# Antibody substitutions against a lichenan-specific phosphotransferase IIB component

The target is the lichenan-specific phosphotransferase enzyme IIB component from Lactobacillales.

Target sequence (residues cited without a prefix): MTKTIILACVGGLTTSMLVERINEVIHRDQLDYSFYSIGITGMNNLKNIDVLLLSPQLAYLEEKAKASLQVPVAVISDEDFELMRGEEVLRQAEVLMD

Starting Fv (heavy chain H:, light chain L:, each numbered sequentially): VH: QVQLVQSGAEVKKPGSSVKVSCKASGGTTIRLNISWVRQAPGQGLEYLGWIILSKGKIKYNEKFKGRVTITADKSTSTAYMELSSLRSEDTAVYYCARGGYGDDEDFTPIAYWGQGTMVTVSS VL: DVVMTQSPLSLPVTLGQPASISCRSSQSLVSSDGNNYLYWFQQRPGQSPRRLIYKASNRASGVPDRFSGSGSGTDFTLKISRVEAEDVGVYYCMQSVESPFTFGQGTKLEIK

Backbone model:
Amino acid sequence: MTKTIILACVGGLTTSMLVERINEVIHRDQLDYSFYSIGITGMNNLKNIDVLLLSPQLAYLEEKAKASLQVPVAVISDEDFELMRGEEVLRQAEVLMD
Amino acid sequence: QVQLVQSGAEVKKPGSSVKVSCKASGGTTIRLNISWVRQAPGQGLEYLGWIILSKGKIKYNEKFKGRVTITADKSTSTAYMELSSLRSEDTAVYYCARGGYGDDEDFTPIAYWGQGTMVTVSS
Amino acid sequence: DVVMTQSPLSLPVTLGQPASISCRSSQSLVSSDGNNYLYWFQQRPGQSPRRLIYKASNRASGVPDRFSGSGSGTDFTLKISRVEAEDVGVYYCMQSVESPFTFGQGTKLEIK
Repeated sequence: MTKTIILACVGGLTTSMLVERINEVIHRDQLDYSFYSIGITGMNNLKNIDVLLLSPQLAYLEEKAKASLQVPVAVISDEDFELMRGEEVLRQAEVLMD
Repeated sequence: QVQLVQSGAEVKKPGSSVKVSCKASGGTTIRLNISWVRQAPGQGLEYLGWIILSKGKIKYNEKFKGRVTITADKSTSTAYMELSSLRSEDTAVYYCARGGYGDDEDFTPIAYWGQGTMVTVSS
Repeated sequence: DVVMTQSPLSLPVTLGQPASISCRSSQSLVSSDGNNYLYWFQQRPGQSPRRLIYKASNRASGVPDRFSGSGSGTDFTLKISRVEAEDVGVYYCMQSVESPFTFGQGTKLEIK
């Protein structure tokens, strides 16, 4: 069954490039993941997801998200986000799903 | 700089097995995947399968069902390919290759190639 | 399996002249993300293959700008604007849209 990984973010070019890099890694490695990003308002309707990642700008939402969701939640480090480290971010999600 | 170094050439009898090693160095180690491709003399490229070392996940080309075994030693960044029940048609150069990674942004699934290992199967 | 068909299989070219190699796939190589998962490799005599073009039209690092890729869907082309002696070798296309990855038969480029 496909695993669904969500990145909640504020948008912008860095987010778009990070998302593209992560999807390219998923394709390169033939992984059965669905990965996409959402804005803050999209967090209200999350269903049937396996992991939620938060961009650093949304770190203040971590405890609320953990309390309201039945899935692992983590915040991407400033460094991994700013450097668009798609492979590292994907591994972070994978570790959480194990 | 990325480097893939394979074990040396082998001459084998039909019905035996061969195990080729491929040690990766340079580049990022965060997500290392190794593919295996062979090339019979004067012929084209044929994909055998790959392994993601960090996850231990393996995919095989089903054409080789039961004859190819891919393994890895994550601590040494080394992958292995073993081909069993060898036939004369298995005479080929066997290449390992790794995928592209974040530094060059191309993420080509088969990007950096080893030097090749000639396997000759003759009676 | 996705069948990859190259033409021509043999391509003699005069130094300094253009060369063009075609690759056709048995099904679309466009994924849901809109990318064409088609690659070109070069294998010089006695050497391992090296990447040239990724996702149909992007040159890999270190590849001279006389190489260009184009095409979409099922029809793709590799062009060399001015052939040099070092371009002698065999050229392969490959798809990664579906497992197993499959290659074209190869196009042998020779200087005539």

Every structure and binding effect here is a model's prediction rather than an experimental measurement.

## H:E105→M

What happens when a CDR-H3 glutamate becomes methionine?

Result: H:E105→M is predicted to bind better and becomes the running best. Glutamate forms a salt bridge with R21, whereas methionine lies against both R21 and E20. The backbone hydrogen bond from H:G102 also moves from E87 to R21. A neutral chain may suit this patch of mixed charges better than an acid does.

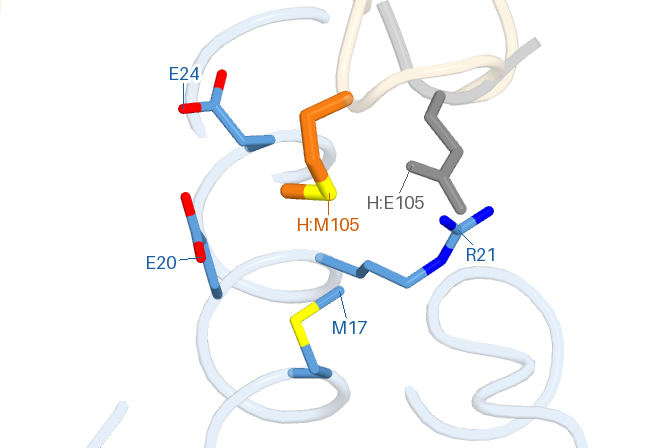
H:E105→M, with the old side chain gray, the new one orange, and target residues E20, R21 and E24 blue. Only one of the repeated predictions is pictured each time, with dashes for its possible hydrogen bonds; a bond that most other predictions lack is treated as absent in the text.

## H:N33→R, H:D104→P and H:M105→E

What if that glutamate returns, with proline beside it and arginine in CDR-H1?

Result: This candidate comes out far behind in the prediction. No reliable pose emerges, so its contacts are unknown. The substitutions remove the methionine and the asparagine that hydrogen-bonds to D29, while H:D104 has no stable contact to lose. None can be blamed individually.

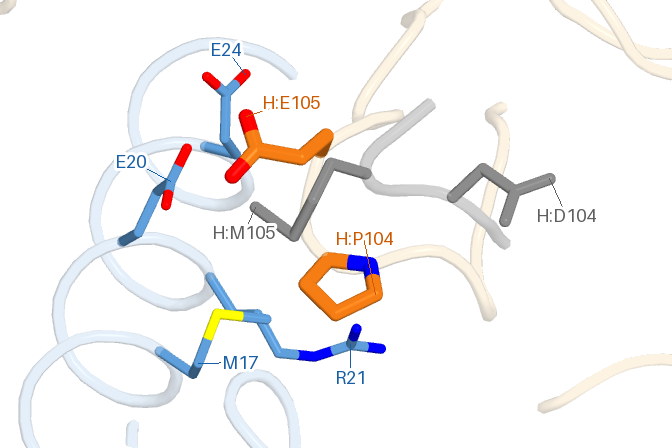
H:M105→E and H:D104→P, overlaid on the earlier pose near E20, R21 and E24.

## H:R31→Y

How does tyrosine compare with arginine in CDR-H1?

Result: H:R31→Y is predicted to bind about as well, and arginine stays. Tyrosine gives up salt bridges to D29 and E94, but hydrogen-bonds to E94 and adds packing against L31 and L90. The extra nonpolar contact plausibly offsets the lost charge pairs.

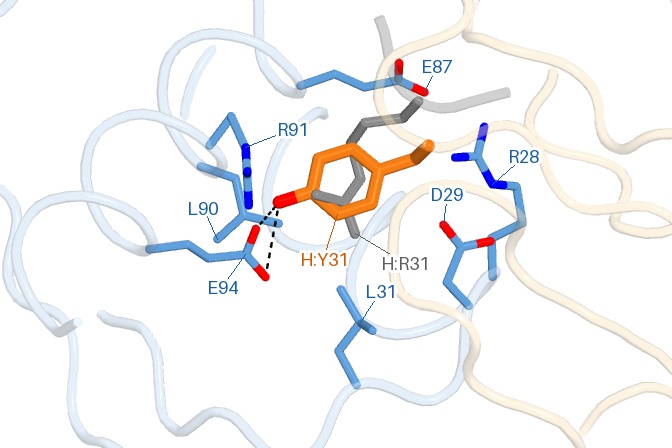
H:R31→Y among D29, L31, E87, L90 and E94.

## H:N33→E and H:I52→N

What follows from an acid in CDR-H1 and an amide in CDR-H2?

Result: The pair is predicted to bind far worse, with no dependable placement on the target. In the running best, H:N33 hydrogen-bonds to D29 and H:I52 rests against it. Glutamate could repel that aspartate and asparagine could weaken the packing, but their effects are not separated.

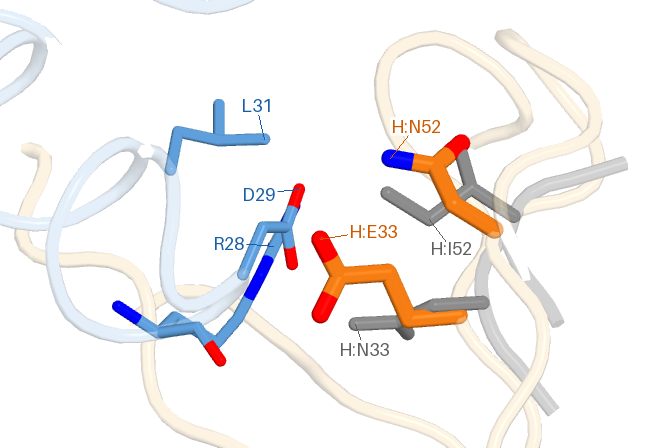
H:N33→E and H:I52→N, superimposed on the earlier pose beside R28, D29 and L31.

## H:W50→Q

What does exchanging a bulky CDR-H2 ring for glutamine do?

Result: H:W50→Q comes out ahead in the prediction and is carried forward. Tryptophan leans on D29, while glutamine hydrogen-bonds to Q30 and the backbone of R28. Framework residue H:Y47 gains a bond to Q30 too. This polar spot seems to reward hydrogen bonding over bulk.

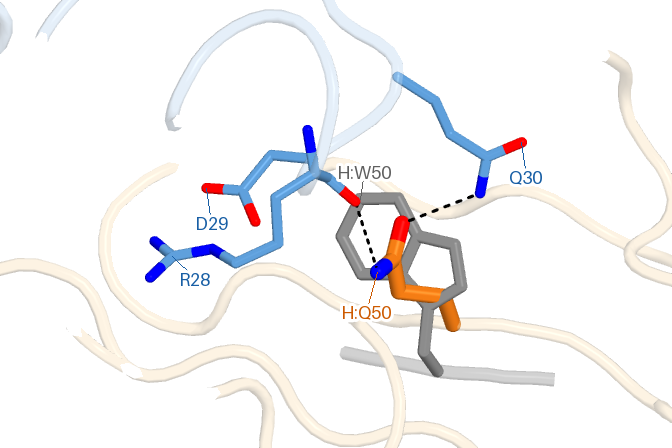
H:W50→Q beside R28, D29 and Q30.

## H:S54→I and H:Y101→D

How do isoleucine in CDR-H2 and aspartate in CDR-H3 fare together?

Result: The candidate is predicted to bind better, and both substitutions join the running best. Isoleucine packs against R91, which serine only grazes. H:D101, like the tyrosine before it, has marginal contact with R21 and R28, though its charge may complement theirs. H:T29 and the H:I30 backbone gain hydrogen bonds to E87. Either substitution could be responsible.

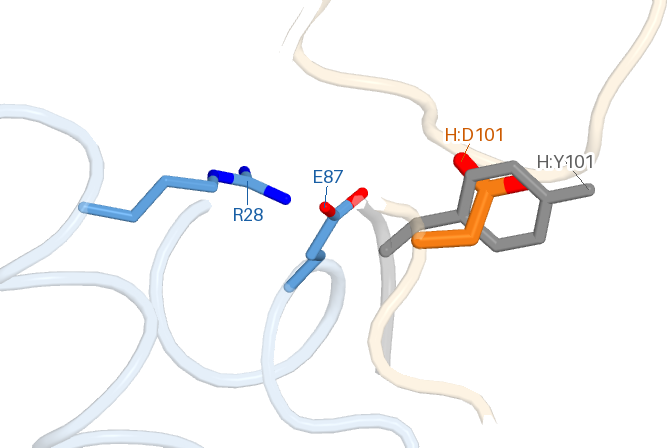
H:Y101→D with R28 and E87.

## H:R31→Y in a new background

Does the CDR-H1 tyrosine behave the same way in the current running best?

Result: This time H:R31→Y comes out behind in the prediction. Both salt bridges go again, but the ring now sits against E87, E88 and R91 without bonding to E94. H:T29 and H:I30 also lose their bonds to E87. Whether tyrosine can compensate apparently depends on its surroundings.

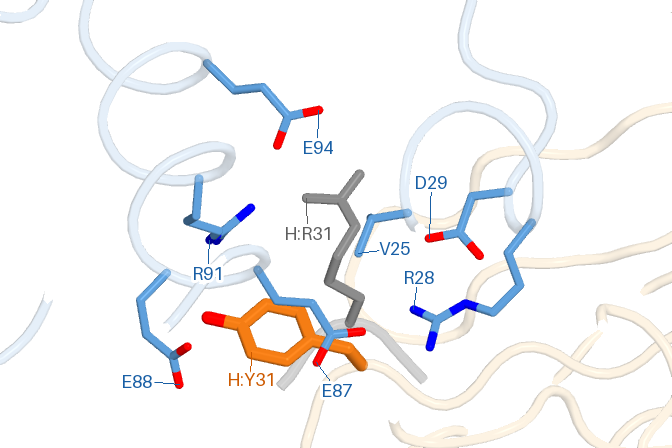
H:R31→Y among D29, E87, E88, R91 and E94.

## H:T29→H

What if a nearby CDR-H1 threonine becomes histidine?

Result: H:T29→H is predicted to bind worse. Histidine retains the hydrogen bond to E87 and adds packing against R28 and E87, so the local contacts do not explain the decline. Farther away, H:Q50 loses its packing with Q30 and H:K55 with L31.

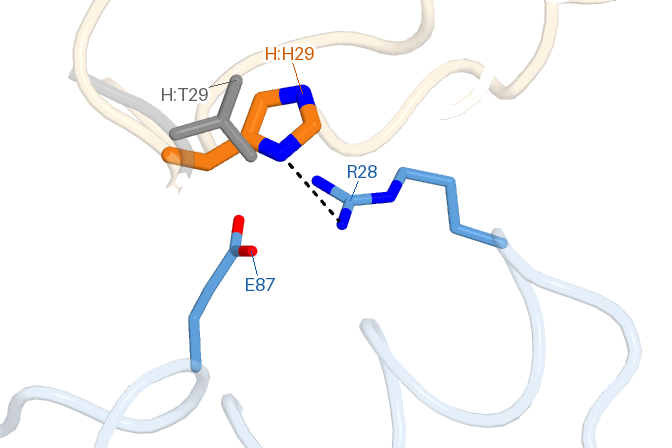
H:T29→H beside R28 and E87.

## H:I52→L, H:I54→Y and H:K55→R

How does CDR-H2 respond to three substitutions at once?

Result: The prediction puts this candidate far behind. Tyrosine adds a hydrogen bond to R91, and arginine preserves lysine's bonds to Y33 and E94. However, H:L52 and H:R55 lack their predecessors' contact with L31, and the bonds from H:I30 to E87 and H:Y47 to Q30 disappear. The loop may fit less well as a whole.

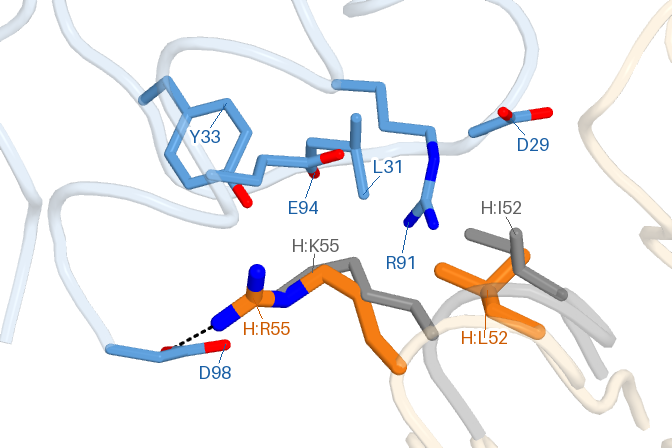
H:K55→R and H:I52→L near D29, L31, Y33 and E94.

## L:D33→L

Does it matter if a CDR-L1 aspartate becomes leucine?

Result: L:D33→L comes out about level in the prediction and is not kept. It removes a negative charge near E24 and brings leucine against N23, while L:Y37 gains contact with E24. These changes look helpful, yet give no clear advantage.

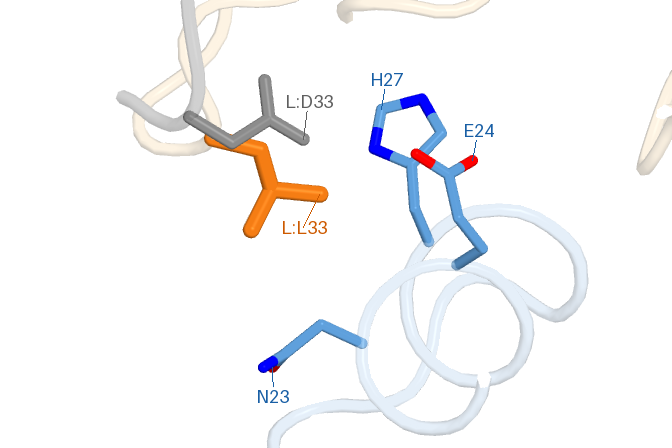
L:D33→L near N23, E24 and H27.

## L:Y37→S

What happens when a CDR-L1 side chain keeps a hydroxyl but sheds its ring?

Result: L:Y37→S is predicted to bind far worse. Tyrosine packs against H27, whereas serine hydrogen-bonds to it. Across the interface, H:K55 loses its contacts with L31 and E94. A small polar group seems a poor replacement for the ring's broad surface.

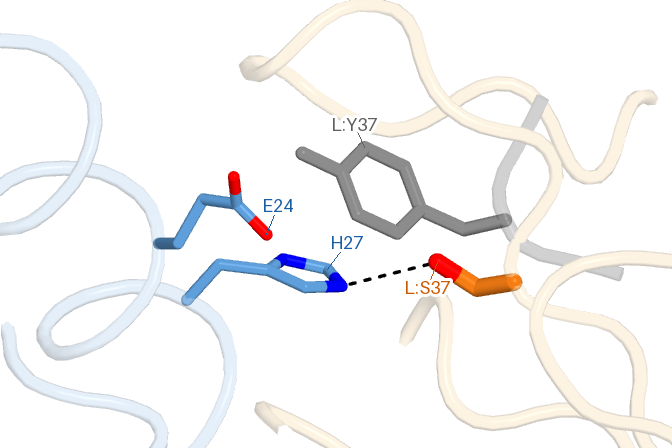
L:Y37→S beside E24 and H27.

## L:F101→R

How does arginine fare in place of a CDR-L3 phenylalanine?

Result: In the prediction, L:F101→R comes out behind. Arginine maintains the contact with Q30 and adds a hydrogen bond to the R28 backbone, but the bonds from H:Y47 to Q30 and H:I30 to E87 are lost. The new bond may not repay that disturbance.

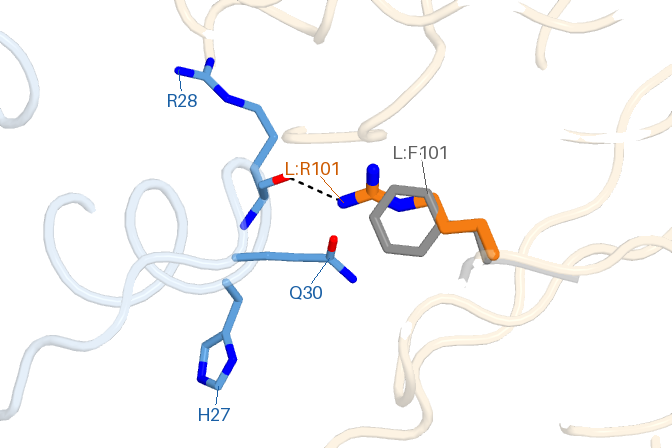
L:F101→R with H27, R28 and Q30.

## H:I52→L, L:D33→L and L:V97→T

What if two previously tried leucines are combined with threonine in CDR-L3?

Result: The combination is predicted to bind better, and all three are carried forward. H:L52 keeps isoleucine's contacts with D29 and L31. L:L33 again meets N23 and removes the acid near E24, while L:T97, like valine, only brushes H27. H:R31 gains contact with L90, although H:K55 loses its salt bridge to E94. Since L:D33→L alone is neutral, the gain probably involves at least one partner, but the contacts do not reveal which.

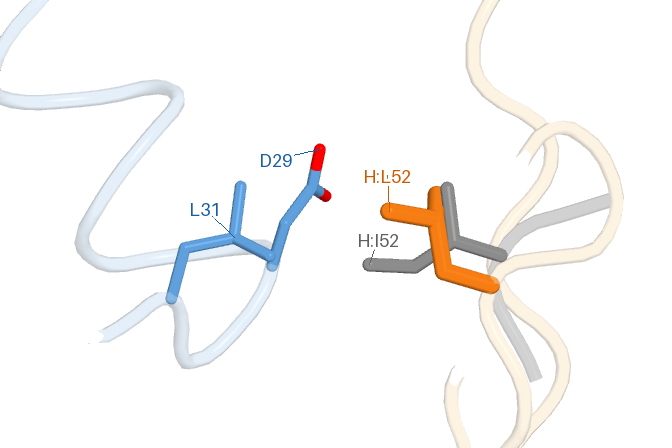
H:I52→L beside D29 and L31.

## H:L52→M and H:F107→R

What do long, flexible side chains do at these CDR-H2 and CDR-H3 positions?

Result: This pair falls far behind in the prediction. Methionine only skims D29 and L31, where leucine packs. Phenylalanine covers E24, V25 and R28, but arginine retains just E24, perhaps because its charge suits neither V25 nor R28. Packing thins at both positions, so both may contribute.

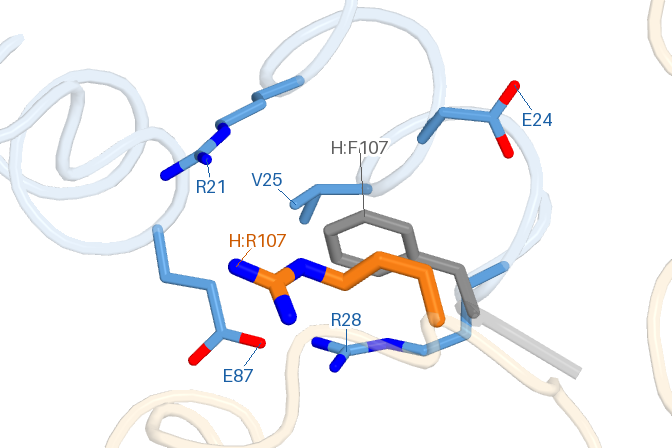
H:F107→R among R21, E24, V25 and R28.

## H:L52→H and H:F107→W

And if the same positions take nitrogen-containing rings?

Result: The candidate is predicted to bind worse. Tryptophan keeps phenylalanine's contacts and also reaches E87, while histidine holds D29 but loses L31. Hydrogen bonds from H:N33 to D29, and from H:Y47 and H:Q50 to Q30, vanish. The losses cluster around the target stretch that histidine faces, though neither substitution is tested alone.

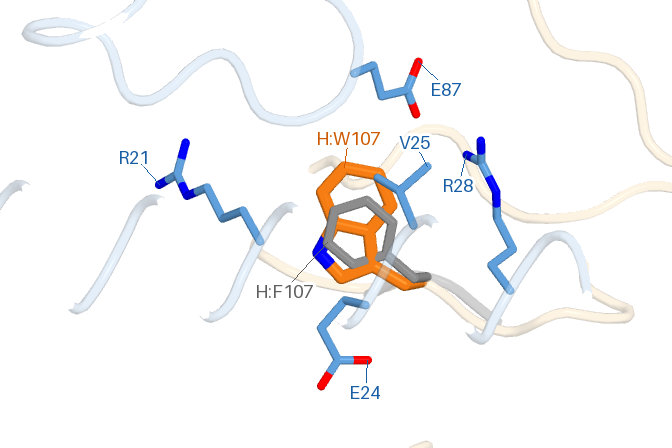
H:F107→W among E24, V25, R28 and E87.

## H:Q50→E, H:G100→Y and L:S96→N

What comes of changing CDR-H2, CDR-H3 and CDR-L3 together?

Result: Predicted binding is far worse, and the running best stands. Glutamate still hydrogen-bonds to Q30 but no longer packs against it. Tyrosine loses glycine's backbone bond to R28, and asparagine keeps only the backbone bond of serine's two to H27. CDR-H1 also loses bonds to D29 and E87. Crowding or the added negative charge could be the cause.

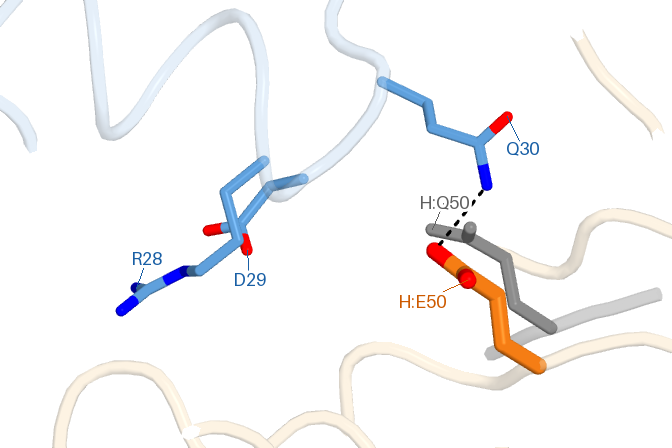
H:Q50→E beside R28, D29 and Q30.

## The final design

The best design overall carries H:W50→Q, H:I52→L, H:S54→I, H:Y101→D, H:E105→M, L:D33→L and L:V97→T. It is predicted to bind far better than the start, with a confidently modelled interface.

Final sequences: VH: QVQLVQSGAEVKKPGSSVKVSCKASGGTTIRLNISWVRQAPGQGLEYLGQILLIKGKIKYNEKFKGRVTITADKSTSTAYMELSSLRSEDTAVYYCARGGDGDDMDFTPIAYWGQGTMVTVSS VL: DVVMTQSPLSLPVTLGQPASISCRSSQSLVSSLGNNYLYWFQQRPGQSPRRLIYKASNRASGVPDRFSGSGSGTDFTLKISRVEAEDVGVYYCMQSTESPFTFGQGTKLEIK

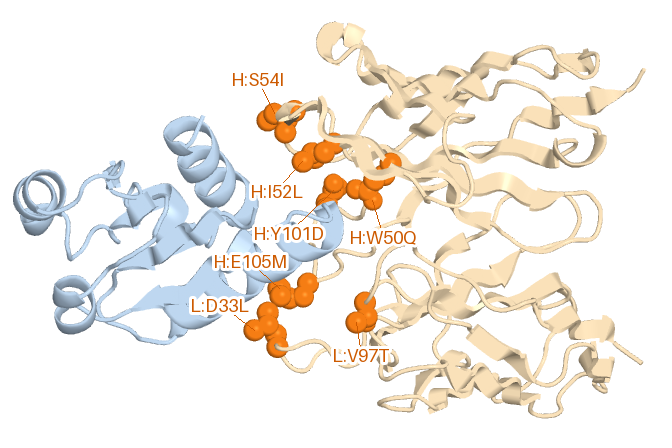
The whole final complex, with the target pale blue, the binder pale orange, and side chains that differ from the start as orange spheres.

## What does this target want from a binder?

Along the target helix from E20 to R28, the predictions favor nonpolar and aromatic surfaces: H:M105 against E20 and R21, H:F107 over E24, V25 and R28, and L:Y37 against H27. The small residues H:G100 and L:S96 supply hydrogen bonds alongside them.

Around D29, Q30 and L31, they favor neutral hydrogen-bonding groups at H:N33, H:Y47 and H:Q50, flanked by L:F101 and a branched aliphatic residue such as H:L52. Toward the helix bearing E87 and E94, H:T29 bonds to E87, H:I54 rests on R91, and the positive H:R31 bridges E94 and D29.

Single substitutions argue against serine in place of L:Y37, arginine for L:F101, histidine for H:T29 and, depending on background, tyrosine for H:R31. Combined substitutions suggest, less certainly, avoiding acids facing D29 and Q30, bulk at H:G100 and positive charge at H:F107. The predictions also caution against judging a side chain by its new contacts alone, since several candidates gain one locally, lose others elsewhere and come out behind.